Substitutions in a minibinder against an autophagy-related protein

The starting design was a 70-residue minibinder that rested two helices and two loops against a eukaryotic autophagy-related protein. All structures and binding outcomes here came from computer prediction, not from experiment.

Target sequence: MAKKSFKMEHDLEKRQAESERIRDKYPERIPVIVEKSGKSDVPEIDKKKYLVPADLTVGQFIYVVRKRIKLSPEKAIFIFVNNTLPPTTSLMSEIYEENRDKDGFLYMTYSGESTFGSA

Starting binder sequence: SVEEEFKEYIRRKTRPFGLETDEGADRIIEQMRKRGFDNMSLEEAKELFDRMMEDLKKFAEKGELGEENQ

This is the structural model for those sequences.
């Protein structure tokens, strides 16, 4: 059984209210949802919701995700936004402005495979 | 040069993040400029960078953004 996604667990109104509350209280933070690609064999993340400093780079955030899933140093991880690999030098604020969901969260999916459309 | 030496220090330390390029080092320096980089000695710059890396490591280990508010 696939794990339920954040969107399946919470309706739109609640997600919008939560993202608005976060942005009001923490205007220098980006509300991010991180989820595993359903078919990837990398470990499941234990926490999906992150309030990320706006000036953090994507590369720095990938390090955070690697540590949360306790990925062995020799294993690769790839983080996707809207099915695209963002540059590691991009700021999380830049990614957020270009890719945020209508509910106000930025959704990121991680996989052990860099292959787009591998199915 | 001192600037080149510092950028090489950054690149070595940020290789695990995929930031081991001139562009990656420039991004780190931009972060540091918000914290006073332009008026620092080489040693002060290295100390600030090391603190920033340690804070990221602590954030990663705790699973939160380094804040205690829940």
């Amino acid at each position: 059984m696939a794990k339920k996604s954040f969107k399946m667990e919470h309706d739109l109104e609640k997600r919008q209210a939560e993202s608005e509350r976060i942005r009001d209280k923490y205007p220098e933070r980006i509300p991010v949802i991180v989820e595993k690609s359903g078919k990837s064999d990398v470990p499941e993340i234990d926490k999906k919701k992150y309030l990320v400093p706006a000036d953090l780079t994507v590369g720095q955030f990938i390090y955070v995700v690697r540590k949360r899933i306790k990925l062995s140093p020799e294993k690769a991880i790839f983080i996707f936004v809207n099915n695209t690999l963002p540059p590691t030098t991009s700021l999380m604020s830049e990614i957020y402005e270009e890719n945020r969901d209508k509910d106000g969260f930025l959704y990121m999916t991680y996989s052990g495979e860099s292959t787009f459309g591998s199915a | 040069s001192v600037e080149e030496e510092f950028k090489e220090y950054i690149r070595r330390k940020t290789r695990p993040f995929g930031l081991e390029t001139d562009e990656g080092a420039d991004r780190i320096i931009e972060q540091m400029r918000k914290r006073g980089f332009d008026n620092m000695s080489l040693e002060e710059a290295k100390e600030l960078f090391d603190r920033m890396m340690e804070d990221l490591k602590k954030f990663a280990e705790k699973g939160e953004l380094g804040e205690e508010n829940q």

The binder's third helix lay across target Gln60, Tyr63, Val64 and Lys67. Its second helix made polar contacts around target Asp55 and Thr89, the preceding loop reached target Gly59 and Thr88, and its tail touched target Tyr26, Arg29 and Tyr50.

The first variant changed binder Phe17 to Ile, Phe59 to Met, Glu64 to Tyr and Glu67 to Phe. Phe17 had touched target Gly59 and Tyr63, Phe59 target Val64, and Glu67 target Tyr26 and Arg29, while Glu64 had no steady partner. Predicted affinity rose greatly, making this the current lead. Phe67 settled among target Glu18, Ile22, Lys49, Leu51 and Phe105, Tyr64 met target Leu51, Ile17 added target Ile62, and Met59 stayed on target Val64. Burying more nonpolar surface probably helped, though no single substitution could be credited.

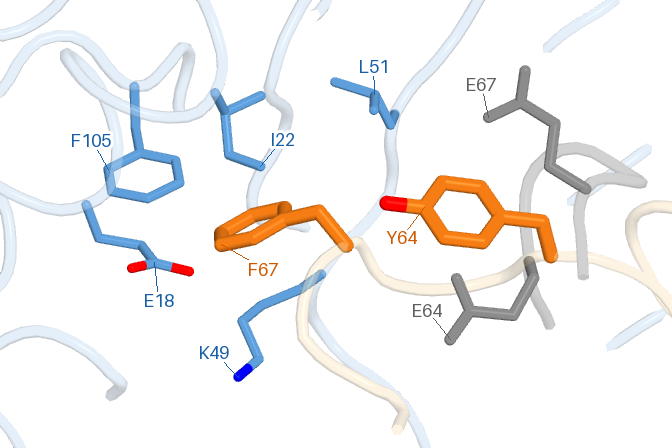
Glu67 to Phe and Glu64 to Tyr, with old side chains gray, new ones orange, and target Glu18, Ile22, Lys49, Leu51 and Phe105 blue. Here and below, any dashes link polar atoms that lie close in one sampled model; only those that persist from model to model count as bonds in the text.

Next came Arg35 to Tyr, Lys57 to Leu, Tyr64 to Leu and Phe67 to Glu. The two aromatics held the contacts just described, Lys57 grazed target Tyr63 and Lys67, and Arg35 had no steady partner. Per the model, affinity fell. Leu57 leaned on target Tyr63 and Lys67, but Tyr35, Leu64 and Glu67 held nothing. Releasing the tail probably outweighed the new packing.

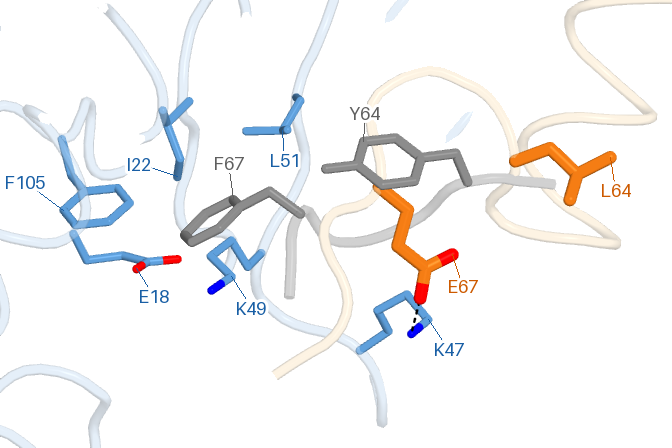
Phe67 to Glu and Tyr64 to Leu near target Ile22, Leu51 and Phe105.

Another variant combined Ile17 to Val, Leu19 to Arg, Gln31 to Ile and Asn69 to Arg. Ile17 and Leu19 had shared target Gly59, Gln31 had hydrogen-bonded to target Asp55 and Gln60, and Asn69 was free. Binding was expected to decrease sharply. The binder could not be placed reliably, so lost loop packing and hydrogen bonds were only possible causes.

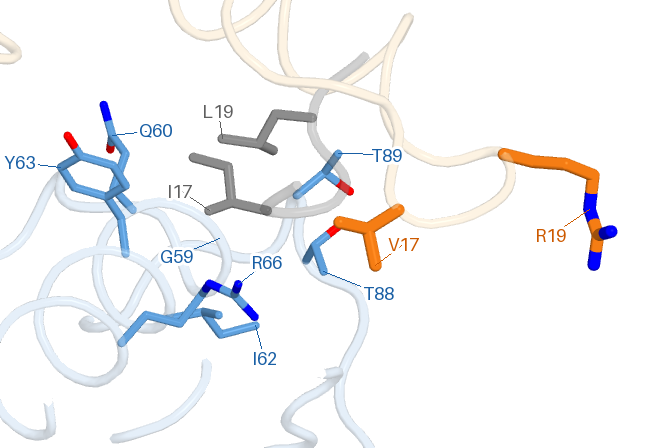
Ile17 to Val and Leu19 to Arg, overlaid on the earlier pose beside target Gly59, Tyr63 and Thr88.

Lys57 to Asp was tried alone, where the lysine had only brushed target Tyr63 and Lys67. The predicted outcome was an improvement, and this became the current lead. Asp57 packed against and hydrogen-bonded to target Tyr63 and formed a salt bridge with target Lys67. Replacing a like charge with an opposite one likely explained the gain.

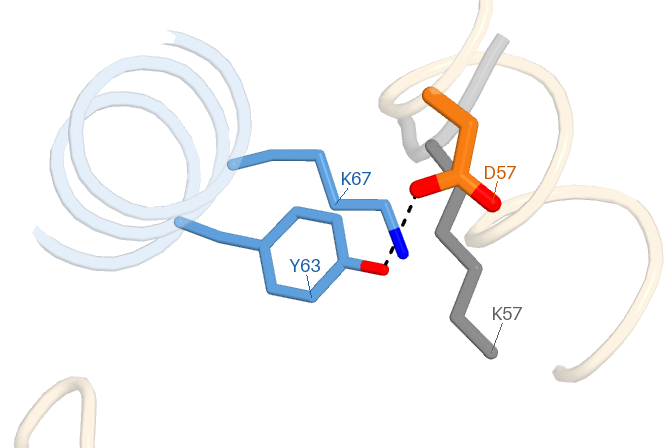
Lys57 to Asp beside target Tyr63 and Lys67.

Glu30 to Ala was paired with Tyr64 to Leu. Glu30 had no steady partner. In the current lead, Tyr64 lay against target Ile22, Lys49 and Leu51, hydrogen-bonded to target Glu18, and paired backbones with that lysine. Computed binding moved steeply downward. Leu64 kept only target Leu51, suggesting that a shorter, branched side chain could not fill the ring's place.

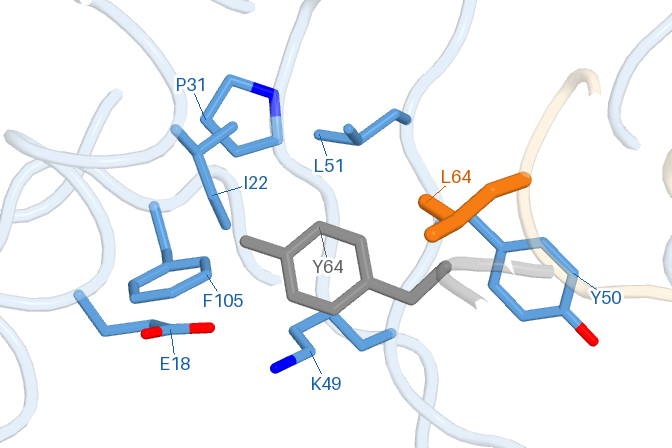
Tyr64 to Leu among target Glu18, Ile22, Lys49 and Leu51.

Ile17 to Tyr came with Met59 to Ala. Ile17 had contacted target Gly59, Ile62 and Tyr63, and Met59 target Val52, Pro53 and Val64. This variant lost much of its predicted affinity. The binder shifted, Tyr17 retained only target Tyr63, and Ala59 lost contact. Too much bulk at one position and too little at the other could both have contributed.

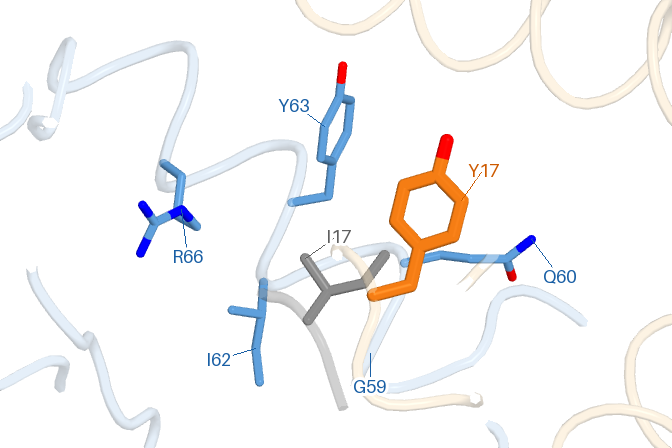
Ile17 to Tyr near target Gly59, Ile62 and Tyr63.

The next set was Gln31 to Arg, Met53 to Ser, Gly63 to Glu and Tyr64 to Leu. Gln31 had bonded to target Asp55 and Gln60, Met53 had rested on target Tyr63, and Gly63 had skimmed target Lys47, Lys49 and Tyr50, next to binder Tyr64's site. Relative to the current lead, modelled affinity was greatly lowered. No dependable pose emerged to show why.

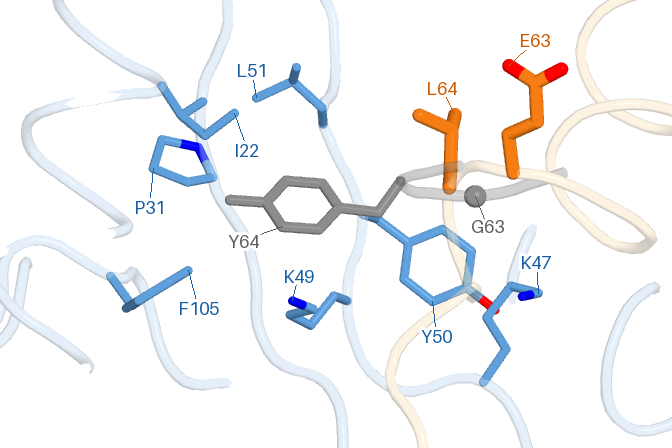
Tyr64 to Leu and Gly63 to Glu, overlaid on the earlier pose near target Lys49, Tyr50 and Leu51.

Pro16 to Glu, Ile17 to Ser, Arg27 to Phe and Asp57 to Tyr followed. Pro16 had grazed target Arg66, Ile17 and Asp57 had both touched target Tyr63, and Arg27 had engaged target Thr57, Thr89 and Leu91. According to the model, affinity dropped heavily. The pose was uncertain, but removing a nonpolar anchor and the salt bridge to target Lys67 plausibly contributed.

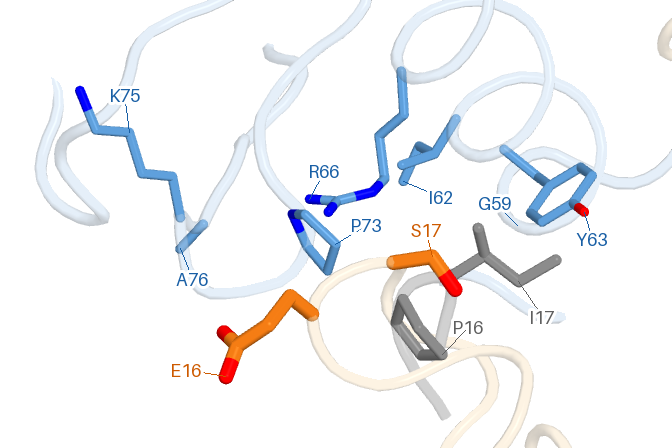
Ile17 to Ser and Pro16 to Glu near target Ile62, Tyr63 and Arg66.

Another variant carried Ile17 to Tyr, Glu23 to Asn, Arg27 to Asn and Lys34 to His. Ile17 had sat by target Gly59 and Ile62, Glu23 and Arg27 had hydrogen-bonded to target Thr89, and Lys34 had paired with target Asp55. Binding was expected to weaken greatly. Tyr17 lay against target Tyr63 and Lys67, the loop left target Thr88, and the other replacements lost their polar links, perhaps for lack of reach.

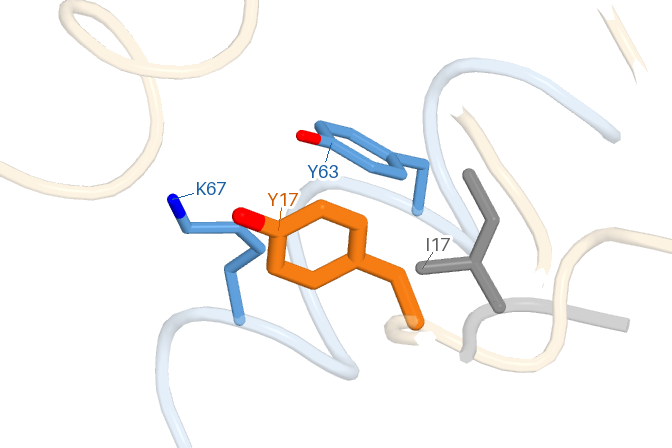
Ile17 to Tyr beside target Tyr63 and Lys67, with the old binder overlaid on the new pose.

Gly24 to Ala, Lys58 to Glu, Tyr64 to Glu and Phe67 to Leu came together. Gly24 had skimmed target Thr89, Lys58 was free, Tyr64 lay by target Ile22, and Phe67 touched only target Leu51 in this lead. The computed result was a large decline. Glu64 held only target Lys49, although Leu67 reached target Ile22, and binder Gly18 lost its bond to target Thr88. A carboxylate probably suited the greasy patch near target Glu18 poorly.

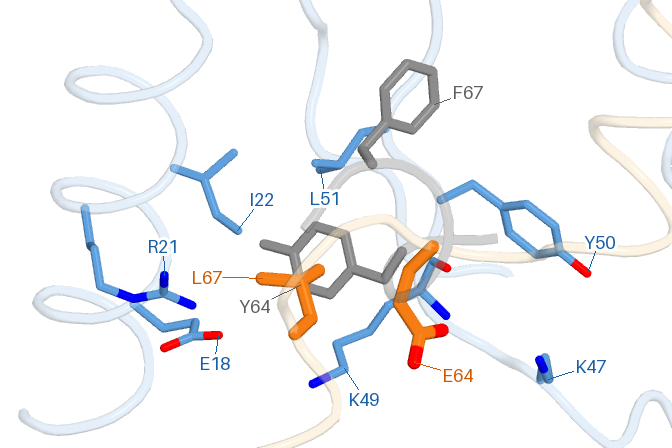
Tyr64 to Glu and Phe67 to Leu near target Glu18, Ile22, Lys49 and Leu51.

Then came Thr21 to Ser, Lys34 to Arg, Tyr64 to Arg and Phe67 to Pro. Thr21 had no steady partner, Lys34 had paired with target Asp55, and both aromatics had touched target Leu51. The predicted direction was sharply downward. Arg34 kept the salt bridge, but the binder moved, Arg64 made only glancing contact, and Pro67 met target Tyr26. Losing both rings was the likeliest cause.

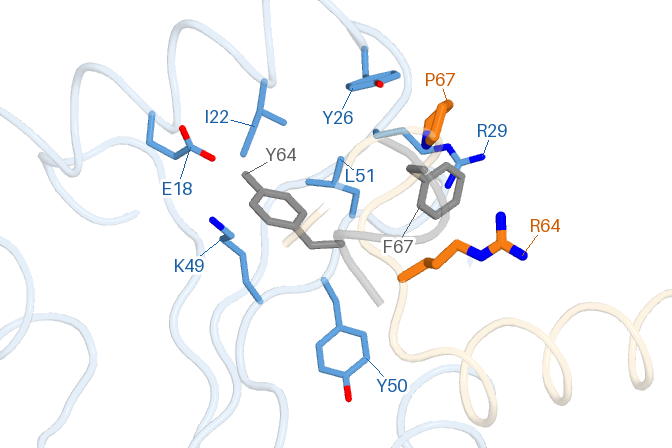
Tyr64 to Arg and Phe67 to Pro near target Tyr26, Tyr50 and Leu51.

Gln31 to Met was combined with Glu61 to Asn. Gln31 had hydrogen-bonded to target Gln60 and the backbone of target Asp55, and Glu61's backbone to target Arg68. The variant lost affinity in the prediction. Asn61 preserved the backbone bond, whereas Met31 barely reached the target and binder Lys34 lost its salt bridge. Methionine's inability to replace the amide's hydrogen bonds probably mattered.

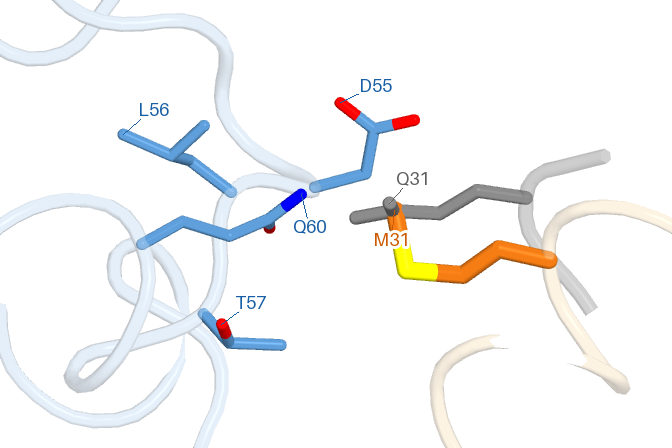
Gln31 to Met beside target Asp55, Thr57 and Gln60.

Phe67 to Ser changed only the residue resting on target Leu51 near the tail's end. Predicted affinity was greatly reduced. Ser67 found no steady partner, and binder Tyr64 also lost target Leu51, suggesting that the phenylalanine helped seat the tail as a whole.

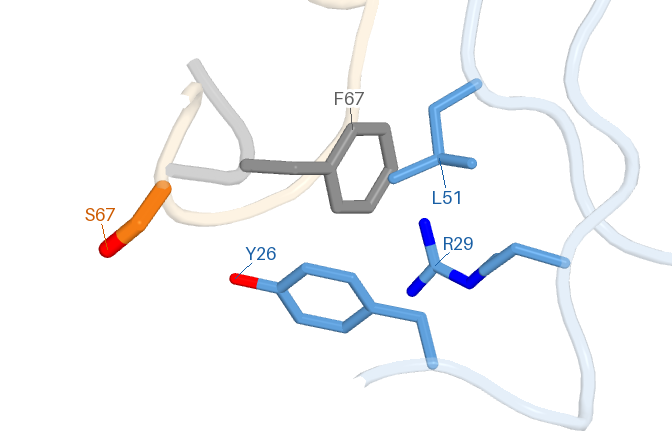
Phe67 to Ser near target Tyr26, Arg29 and Leu51.

Gly24 to Thr altered a residue that had lightly touched target Thr89. Per the model, affinity fell steeply. Thr24 only grazed target Thr88, yet binder Gly18 lost its bond to that residue, and binder Ile17 left target Gly59 and Ile62. The Ala24 variant had shown the same losses, so glycine probably allowed a close approach that side chains obstructed.

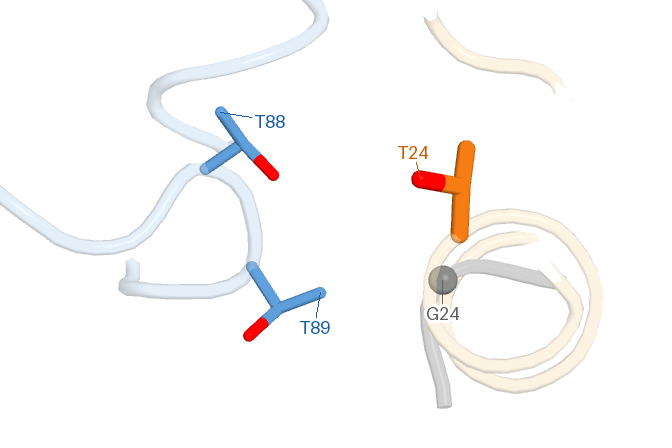
Gly24 to Thr beside target Thr88 and Thr89.

Glu23 to Gln and Arg27 to Trp replaced residues hydrogen-bonded to target Thr89. Binding was expected to decrease greatly. Gln23 lost contact, Trp27 lay on target Gln60, and binder Ile17, Leu19 and Gln31 each loosened. The bulky ring may have unsettled an edge better suited to flexible polar side chains.

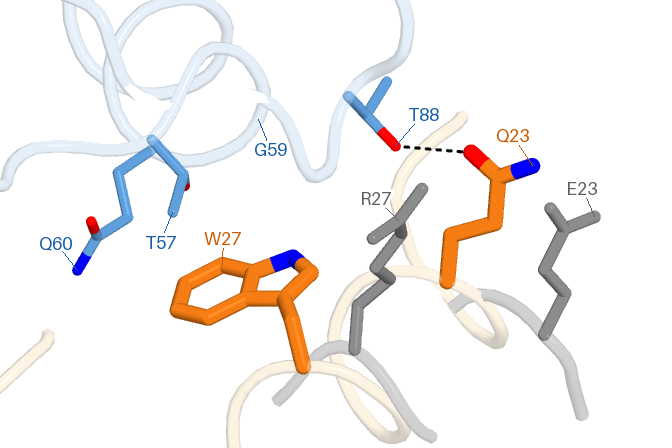
Arg27 to Trp and Glu23 to Gln near target Thr57, Gln60 and Thr88, with the old binder overlaid on the new pose.

Tyr64 to Phe was tried alone, where the tyrosine had hydrogen-bonded to target Glu18 and touched target Ile22, Lys49 and Leu51. The modelled outcome was a large decline. Phe64 kept the packing and backbone pairing and added target Tyr50, but lacked the bond to target Glu18. That implicated the hydroxyl, though the contacts hardly explained so large a drop.

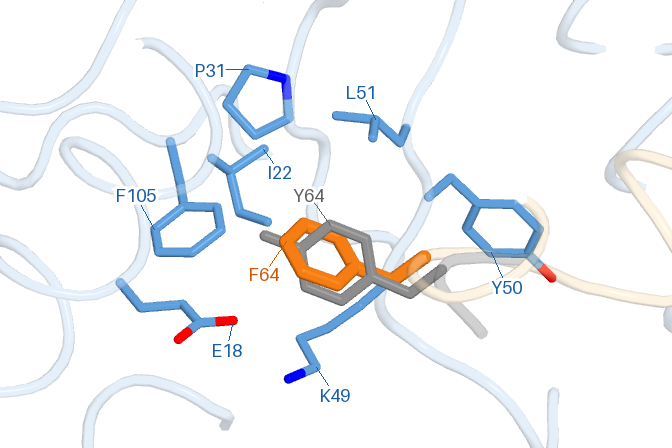
Tyr64 to Phe among target Glu18, Ile22, Lys49, Tyr50 and Leu51.

Leu19 to Lys, Glu23 to Asn, Leu56 to Pro and Leu65 to Ile followed. Leu19 and Glu23 had met target Thr89, Leu56 had covered target Gln60, Tyr63 and Val64, and Leu65 had brushed target Lys47. Computed binding went far downward, with no trustworthy pose. Proline may have disrupted the third helix, but its effect was not isolated.

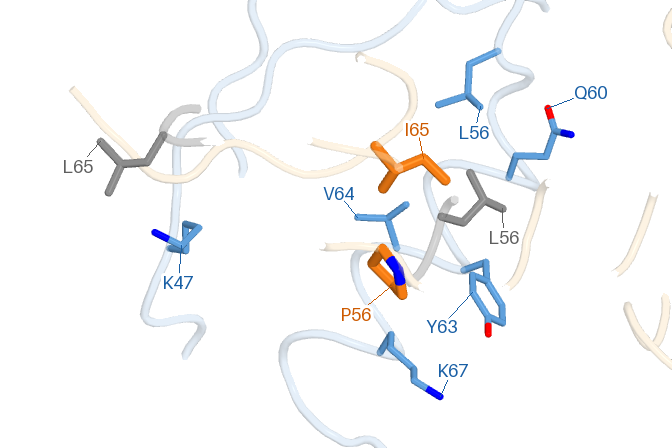
Leu65 to Ile and Leu56 to Pro, overlaid on the earlier pose near target Lys47, Gln60, Tyr63 and Val64.

Lys34 to Arg was paired with Asp50 to Glu. Lys34 had formed a salt bridge with target Asp55, while Asp50 had no steady partner. The variant gained predicted affinity and became the current lead. Arg34 kept the bridge and Glu50 remained free, so the contacts did not explain the gain.

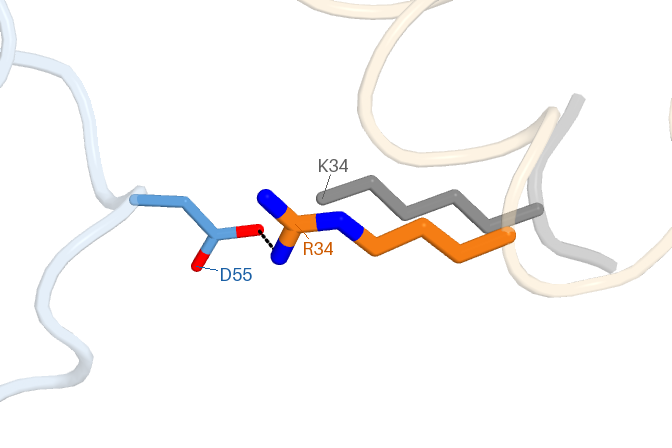
Lys34 to Arg beside target Asp55.

That design was the best overall, predicted to bind far better than the start. It carried Phe17 to Ile, Lys34 to Arg, Asp50 to Glu, Lys57 to Asp, Phe59 to Met, Glu64 to Tyr and Glu67 to Phe.

Final binder sequence: SVEEEFKEYIRRKTRPIGLETDEGADRIIEQMRRRGFDNMSLEEAKELFERMMEDLDKMAEKGYLGFENQ

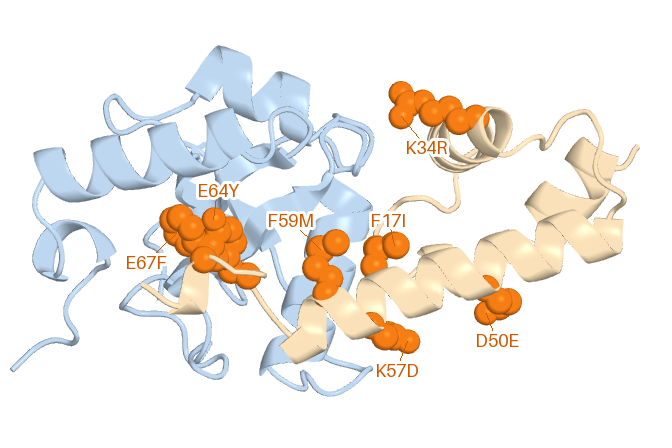
The final complex, with the target pale blue, the binder pale orange, and side chains that differ from the start as orange spheres.

For this target, the predictions favored an aromatic tail, with binder Tyr64 and Phe67 together covering target Ile22, Lys49, Leu51 and Phe105. Tyrosine was preferred to phenylalanine at binder position 64, although its bond to target Glu18 was absent from the final model. Along the target helix from Gly59 to Lys67, they favored nonpolar binder side chains at Ile17, Leu19, Leu56 and Met59, with acidic Asp57 facing target Tyr63 and Lys67. The polar edge suited binder Glu23 and Arg27 at target Thr89, Gln31 at target Asp55 and Gln60, and a positive residue at binder position 34.

The predictions disfavored added bulk at binder Gly24, small or charged replacements for the tail aromatics, and variants with large rings at binder positions 17 or 27. The evidence was clearest at binder positions 24, 57, 64 and 67, which were each changed alone; the other preferences were inferred from combined substitutions.